# Designing a minibinder for a single-stranded DNA-binding protein

The target is a single-stranded DNA-binding protein from Chloroflexota.

Target sequence: MLEVQLIGNLGQDPEARYTAEGALVVSFPVAATRRWTDRDGQKHEETTWVDVTTWGGLAEVCHQHLTKGRQVFVRGRPEVRAFTRKNGELGAALRVTAEEVIFLGGKPGEKGVQAEAAGEAAPTSADDIPF

Starting binder: DIERFFRRAERAIEYYMRRARETGNEEMLMNARKARYLYRQGIETLRRLRELEASGGGDPREIAELRQELRNYMRAIRILLRRARRLQ

Folding the sequences together gives this model.
């Protein structure tokens, strides 16, 4: 199994579509930003864009409650897709099929409905250390 | 109970960061660092919640929101630290 965890902010509102088989798919770009300060005190910032895809009940919850700028935790299966840009340069897209999406921070009404249904597959653990 | 979770999370984060450096386990280090990032946000949220509760005049809706936010941080921290544990 190959799995990733990421924390980032939505770059756009989620978009919904249906497959030929009628399944709901909801997708949104997530910006995962890395920040550090080098030895000279200079601050740096690097952003990785991840295309997050959600299915079924998770997709419904994400589409209903997520908006541009919202911070999320995403756990899921990664895939890298190559493509050719208009200028002929090669690009790569990191895609994640989400198994869990947790809404971080946020506003009153939207926070009251979290992706707990999607988190149903997430492991439950004892409160004891180590986790 | 919430305070106990964050105290235990802090200890686990310290353990996995040390273990990762000792073993050269980059993935374990990354998971522990992400958990530390969320821990710091969770601690600020917890501080705000306790201030509102102590004041006696805190908005019940804001208190409920902060409690939900804390539960979300706790879930994400658990996932990251469990991943770090599996990488031992």
């Amino acid at each position: 199994m190959l799995e990733v965890q990421l924390i980032g902010n939505l770059g756009q509102d989620p978009e919904a579509r249906y497959t030929a088989e009628g399944a709901l798919v909801v997708s949104f770009p997530v910006a995962a930003t890395r920040r550090w300060t080098d030895r000279d005190g200079q601050k740096h910032e690097e952003t990785t864009w991840v295309d997050v895809t959600t299915w079924g009940g998770l997709a419904e919850v994400c589409h209903q409650h997520l908006t541009k700028g919202r911070q999320v935790f995403v756990r899921g299966r990664p895939e890298v897709r190559a493509f050719t840009r208009k200028n002929g340069e090669l690009g790569a897209a990191l895609r994640v099929t989400a198994e869990e999406v947790i809404f971080l921070g946020g506003k009153p009404g939207e926070k009251g409905v979290q992706a707990e249904a999607a988190g149903e597959a997430a492991p439950t653990s004892a409160d004891d250390i180590p986790f | 109970d919430i305070e106990r979770f964050f105290r235990r999370a802090e200890r686990a984060i310290e353990y996995y960061m040390r273990r990762a450096r000792e073993t050269g386990n980059e993935e374990m280090l990354m998971n522990a660092r992400k958990a530390r990032y969320l821990y710091r946000q969770g601690i600020e949220t917890l501080r705000r919640l306790r201030e509102l509760e102590a004041s006696g005049g805190g908005d019940p809706r804001e208190i409920a929101e902060l409690r939900q936010e804390l539960r979300n941080y706790m879930r994400a921290i658990r996932i990251l630290l469990r991943r770090a544990r599996r990488l031992q």

Every structure and binding outcome here is computed, with no measured affinity behind it.

## Step 1: D1G, L80N, L81F

On the binder's helix 3, L80 rests against target Q5 and F73, and L81 against target F131. Binder D1 has no steady contact. Should we worry about substituting all three?

Prediction: Yes, binding worsens greatly. No reliable complex emerges. Polar asparagine may suit the aromatic F73 poorly, though L81F could also be responsible. The starting design remains our reference.

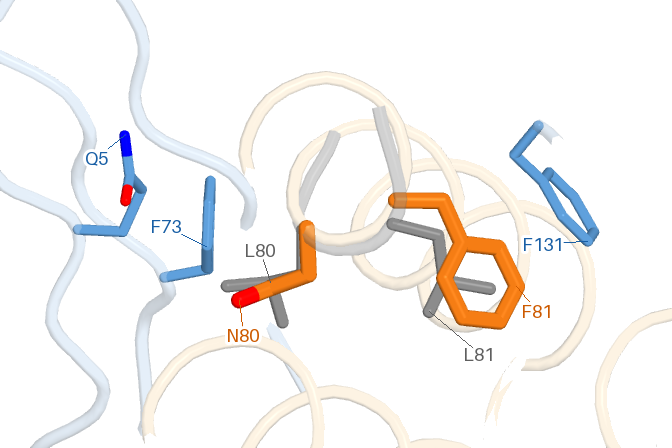
L80N and L81F overlaid on the reference pose near target Q5, F73 and F131, with old side chains gray, new ones orange and target residues blue. In every panel, a dashed line is a polar contact in that particular model; the discussion ignores those that don't recur across predictions.

## Step 2: R8T, I79V

Binder R8, on helix 1, grazes D127 and F131 in the target's tail, while I79 leans on target F73. Are these substitutions likely to strengthen binding?

Prediction: No, they probably weaken it. The pose becomes uncertain. Both side chains shorten, so lost reach is a possible cause.

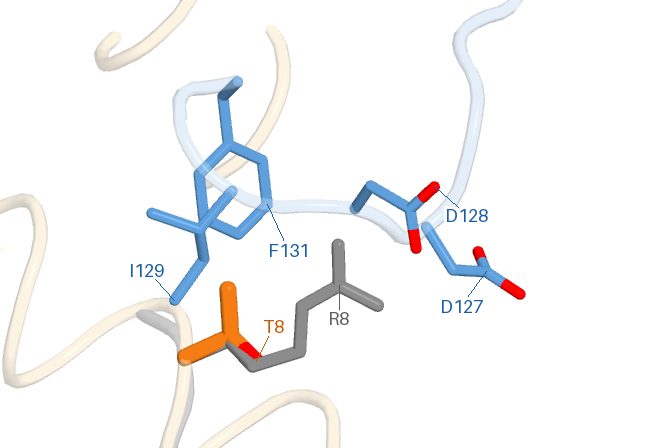
R8T overlaid on the reference pose near target D127, I129 and F131.

## Step 3: L38M, R75A, L80A

Binder L38, on helix 2, touches target I7. Binder R75 forms a salt bridge with target E100 and lies against I102 and E116, while L80 covers target Q5 and F73. Would the substituted complex be more or less stable?

Prediction: Much less stable. The binder finds no convincing placement. The alanines remove a charge pair and nonpolar surface, and either loss could matter.

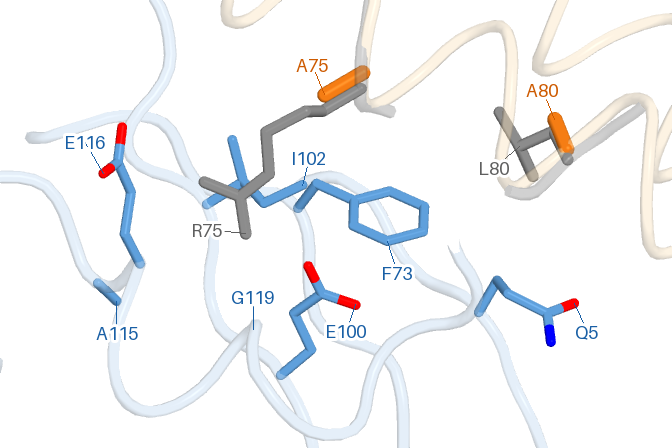
R75A and L80A overlaid on the reference pose near target Q5, F73, E100 and I102.

## Step 4: R11A, A12Y, L80S

On helix 1, R11 brushes target I129 and A12 sits against target F131. L80 again starts on target Q5 and F73. What happens to binding?

Prediction: It decreases sharply. No dependable pose remains. Tyrosine may crowd F131, and serine offers F73 little nonpolar surface.

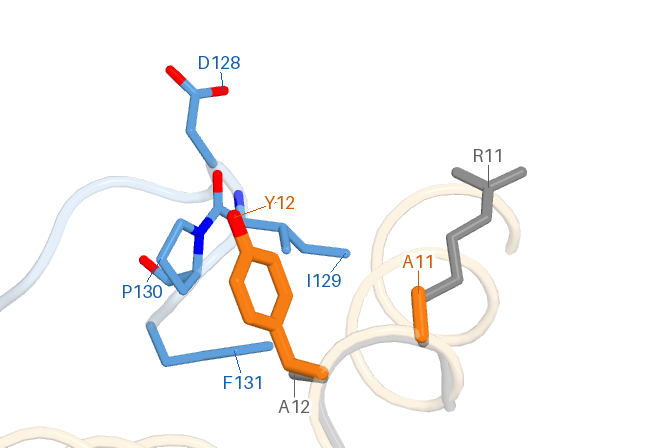
A12Y and R11A overlaid on the reference pose near target I129 and F131.

## Step 5: D1S, E10R, E65F

Binder D1, E10 on helix 1 and E65 on helix 3 all lack steady target contacts. Tighter or looser binding after these substitutions?

Prediction: Tighter. F65 settles against the target loop G106, K107 and P108, S1 grazes target A126, and R10 stays free. The pose shifts: binder E69 gains a salt bridge to target R70 and a hydrogen bond to the G105 backbone, while binder R85 loses its bond to target F131. An aromatic ring lying on glycine and proline plausibly helps, though it is not tested alone. This design becomes the reference.

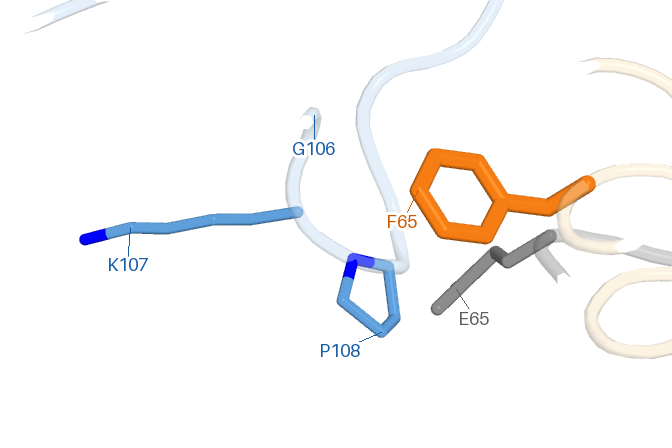
E65F beside target G106, K107 and P108.

## Step 6: S1V, F5I, N72L

Binder S1 skims target A126, and F5 contacts target I129 and F131. N72, on helix 3, touches target I102 and hydrogen-bonds to the F103 backbone. Is binding lower or higher afterward?

Prediction: Far lower. The model cannot place the binder reliably. Leucine cannot make that hydrogen bond, and losing the F5 ring may add to the cost.

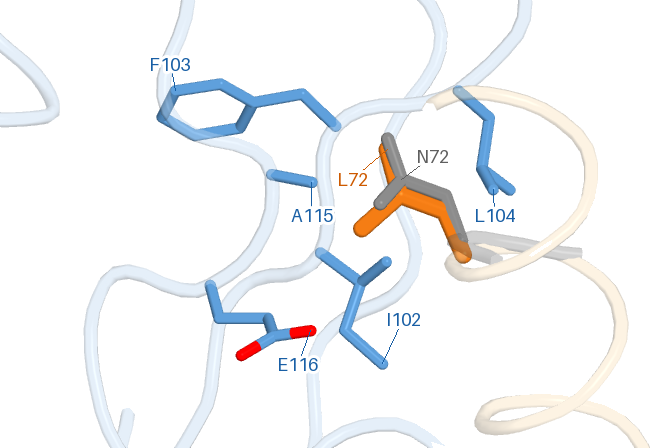
N72L overlaid on the reference pose near target I102, F103 and L104.

## Step 7: K34Y, L38A, R71K

On helix 2, K34 hydrogen-bonds to the target Q5 backbone and, like L38, rests on target I7. Binder R71 brushes target A122 and P123. Should we worry about this combination?

Prediction: Yes, binding deteriorates badly. The pose is no longer trustworthy. Alanine may leave I7 uncovered, or tyrosine may fit poorly against that strand.

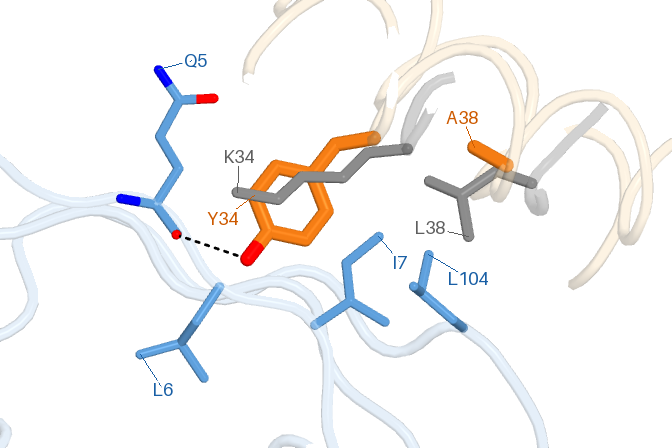
K34Y and L38A near target Q5, L6, I7 and L104.

## Step 8: Y37I, L80A

Binder Y37, on helix 2, lies on target I7 and hydrogen-bonds to Q71. L80 touches target F73. Is stronger binding likely?

Prediction: No, it is probably much weaker. No clear docking survives. Isoleucine forfeits the hydrogen bond, but L80A also appeared in step 3 and may be too small for this site.

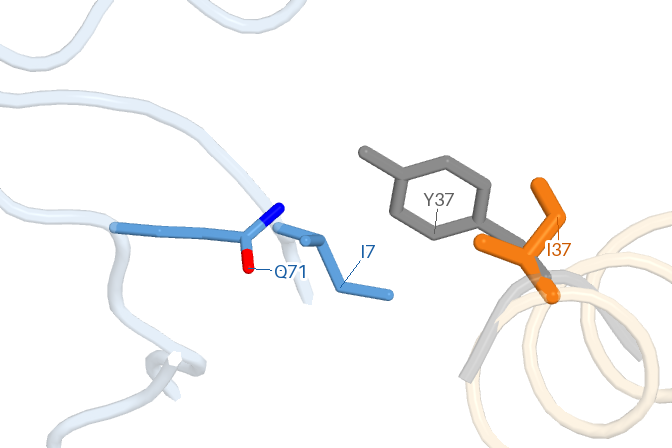
Y37I overlaid on the reference pose near target I7 and Q71.

## Step 9: K34M, L70V, R86E

Binder K34 holds the target Q5 backbone and touches I7, whereas L70 and R86, on helix 3, have no steady partners. Would the complex be more or less stable?

Prediction: About equally stable. M34 lies along target Q5, L6 and I7, while V70 and E86 stay free. Nonpolar packing perhaps offsets the lost hydrogen bond. The reference is unchanged.

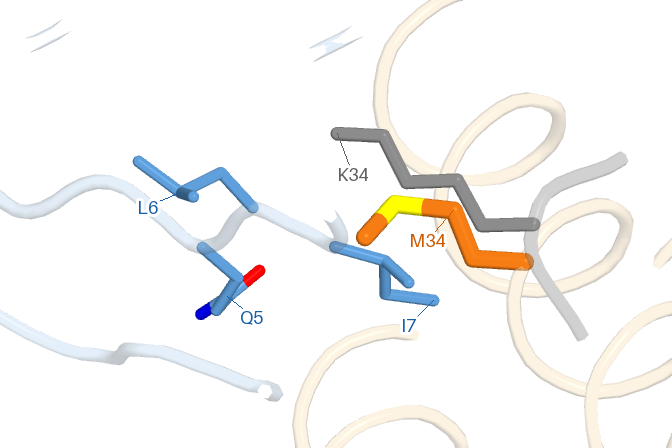
K34M beside target Q5, L6 and I7.

## Step 10: R8A, Q41Y, R61Q

Binder R8 now hydrogen-bonds to the target I129 backbone. Q41, on helix 2, grazes target Q71, and binder R61 has no steady contact. What happens to binding?

Prediction: It falls steeply. The placement becomes doubtful. Shortening R8 may release the target's tail, echoing step 2, or Y41 may crowd Q71.

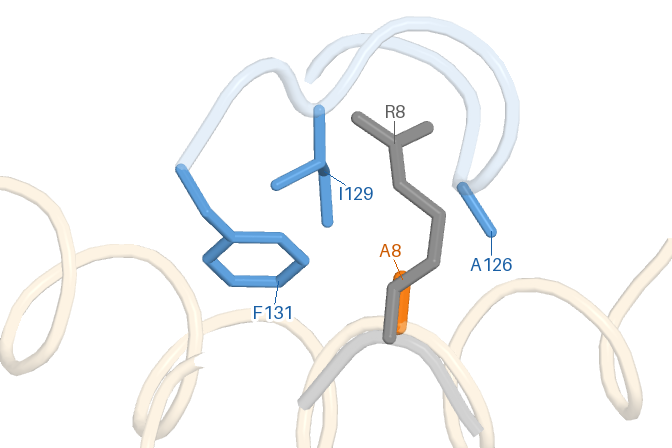
R8A near target A126, I129 and F131.

## Step 11: F5M, R75Y, R83Y

Binder F5 contacts target I129 and F131. On helix 3, R83 pairs with target E3, while R75 pairs with target E100, bonds to the A118 and E120 backbones, and touches I102, A122 and P123. Tighter or looser?

Prediction: Much looser. No credible complex forms. Neutral tyrosines cannot replace the two salt bridges, a likely cost alongside the loss of the F5 ring.

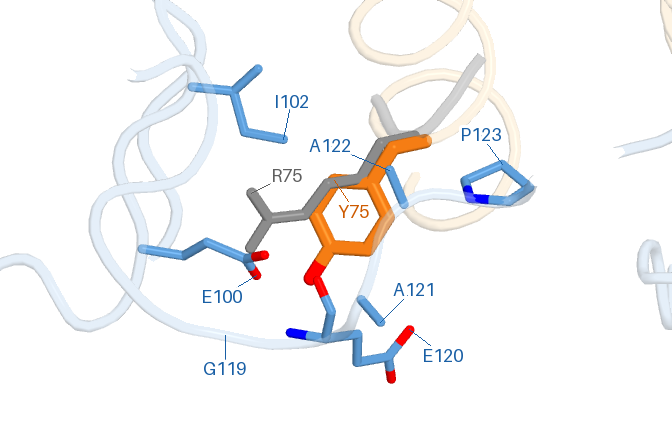
R75Y overlaid on the reference pose near target E100, I102, E120 and P123.

## Step 12: E69P, Y73V, A76R

On helix 3, E69 binds target R70 and the G105 and G106 backbones, Y73 covers target L104, and A76 sits against target F73. Is binding lower or higher afterward?

Prediction: Much lower. The pose is unresolved. Proline may distort the helix while removing its polar links, valine covers less surface, and arginine may not fit where alanine did.

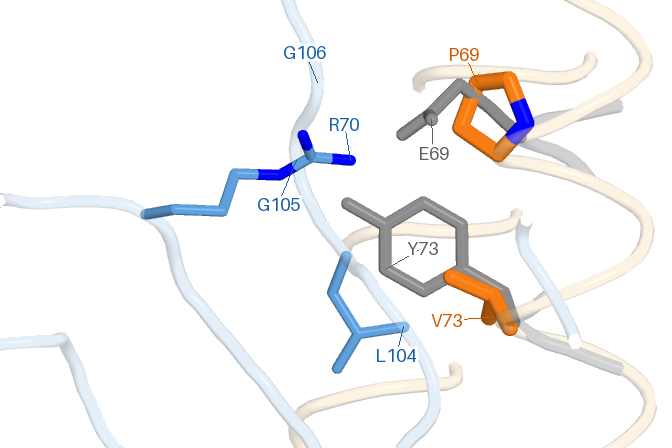
E69P and Y73V overlaid on the reference pose near target R70, L104, G105 and G106.

## Step 13: M74I, R78M, I79S

Also on helix 3, M74 grazes target P123, R78 rests on it, and I79 touches target F73. Should we worry about these substitutions?

Prediction: No, binding seems essentially unaffected. I74 loses contact, M78 lies on target D128, I129 and P130, and S79 still touches F73. Binder Y16 and N31 gain hydrogen bonds to target P130 and Q5, perhaps compensating for the smaller residue at 79. We keep the reference.

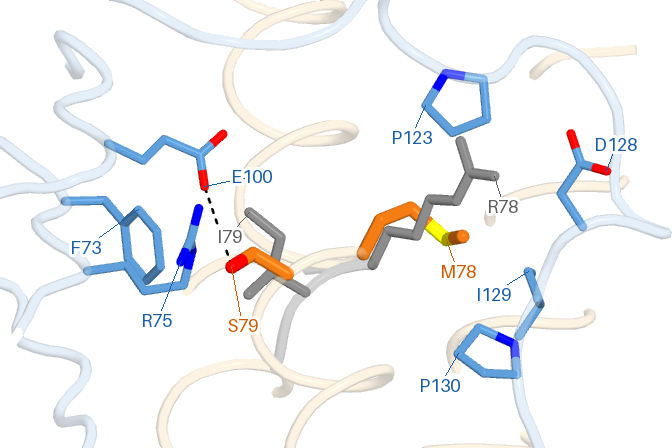
R78M and I79S near target F73, P123, D128, I129 and P130.

## Step 14: F65M, L80Y

Binder F65 lies on the target loop from G106 to P108, and L80 on target F73. Are these substitutions likely to strengthen binding?

Prediction: No, they probably weaken it greatly. The binder has no well-defined position. Methionine lacks a flat ring for the loop, and tyrosine may be too bulky beside F73.

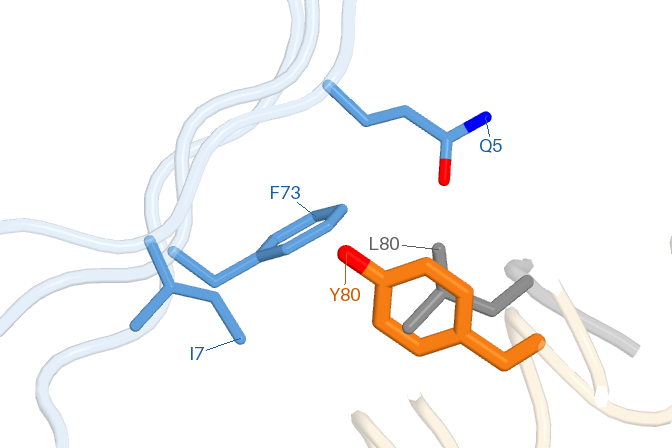
L80Y near target Q5, I7 and F73.

## Step 15: I2F, K34M, Y37Q

Binder I2 has no steady contact. K34 and Y37 both touch target I7 and hydrogen-bond to the target's Q5 backbone and Q71, respectively. More or less stable?

Prediction: Far more stable. M34 lines target Q5, L6 and I7, Q37 still touches I7, and binder Q41 takes over the bond to Q71. F2 stays free. K34M was part of a neutral set in step 9, so the gain may need its new companions, perhaps because the smaller Q37 lets helix 2 sit better. This becomes the reference.

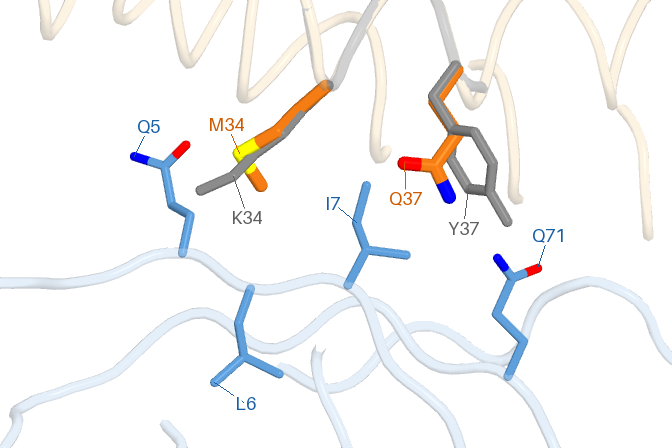
K34M and Y37Q beside target Q5, L6, I7 and Q71.

## Step 16: E14R, N31Q, D59S

Binder N31, on helix 2, only brushes target Q5. E14 on helix 1 and D59 in a loop have no steady partners. What happens to binding?

Prediction: It stays put. The longer Q31 hydrogen-bonds to Q5, while R14 and S59 remain free. Binder L80 loses contact with Q5, and E62 with target P108, possibly cancelling the gain. The reference stands.

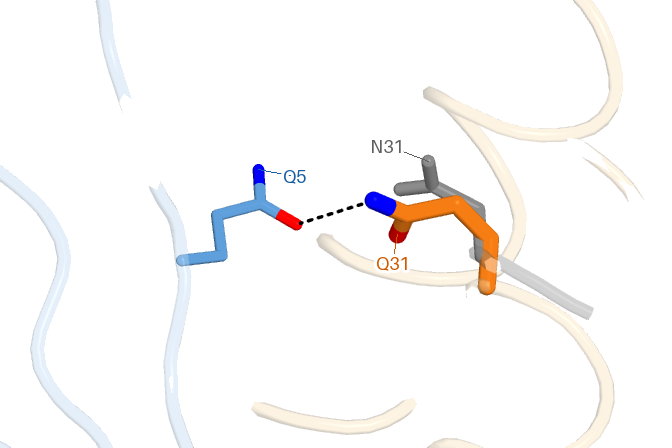
N31Q beside target Q5.

## Step 17: R61E, R86E

Neither of these helix 3 arginines steadily touches the target. Tighter or looser after reversing both charges?

Prediction: Neither, really. The glutamates also make no steady contact, which probably explains the tolerance. The reference is retained.

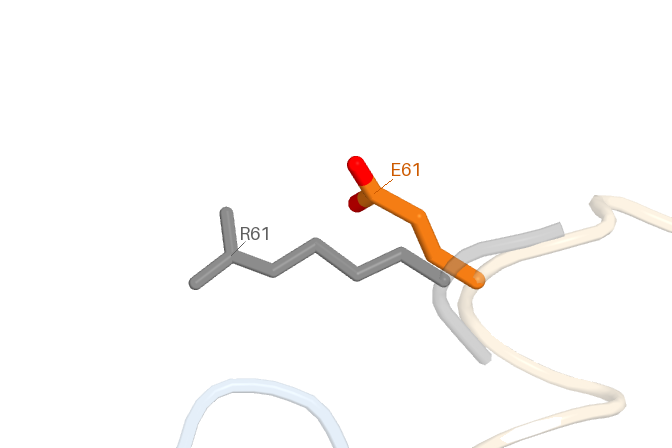
R61E, with no target residue close enough to be drawn.

## Step 18: N31Q, L80V

Binder N31 grazes target Q5, and L80 contacts both Q5 and target F73. Is binding lower or higher afterward?

Prediction: Higher. Q31 hydrogen-bonds to Q5, V80 keeps F73, and binder M34 now reaches F73 too. Binder Y15 gains target F131 as F5 and A9 lose it. Since N31Q brought no net gain with its step 16 companions, valine may contribute, remaining nonpolar while leaving room near Q5. Both substitutions are kept.

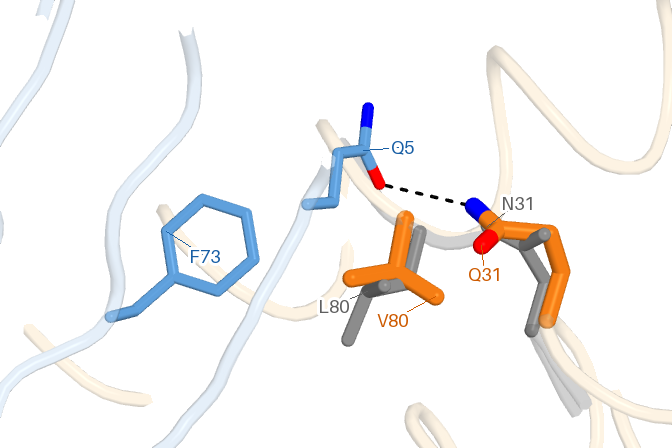
L80V and N31Q beside target Q5 and F73.

## What this target wants

The step 18 design is the best overall, predicted to bind far better than the start. It carries D1S, I2F, E10R, N31Q, K34M, Y37Q, E65F and L80V.

Final binder: SFERFFRRARRAIEYYMRRARETGNEEMLMQARMARQLYRQGIETLRRLRELEASGGGDPREIAFLRQELRNYMRAIRIVLRRARRLQ

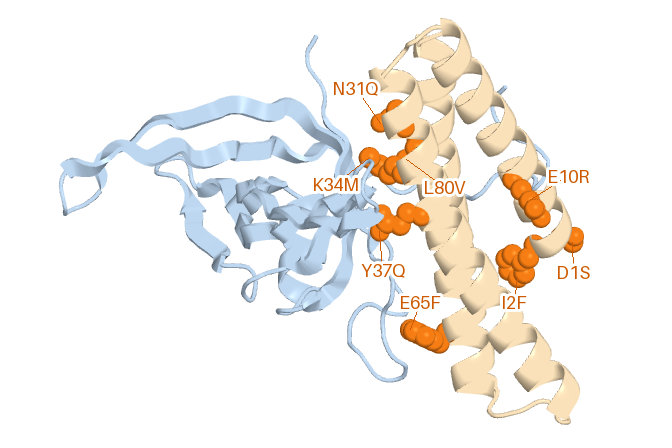
The final complex, with the target pale blue, the binder pale orange and side chains that differ from the start as orange spheres.

The predictions favor nonpolar cover over target I7, F73 and L104, supplied by binder M34, L38, Y73, A76 and V80. Position 80 seems to want a medium-sized hydrophobic side chain: every variant with alanine, serine, asparagine or tyrosine there fares far worse. An aromatic at binder 65 appears to suit the target's G106 to P108 loop, while binder F5, R8, A12, Y15 and Y16 cradle its tail.

Around that packing, the models favor matched polar partners: binder E69 with target R70, binder R75 with target E100, binder N72 with the target F103 backbone, and binder Q31 and Q41 with target Q5 and Q71. Binder 61 and 86 tolerate charge reversal.

The predictions argue against removing those polar links, shortening binder R8, adding bulk at the snug positions 12 and 76, or putting proline within helix 3. Because the substitutions come in groups, each of these preferences remains an inference.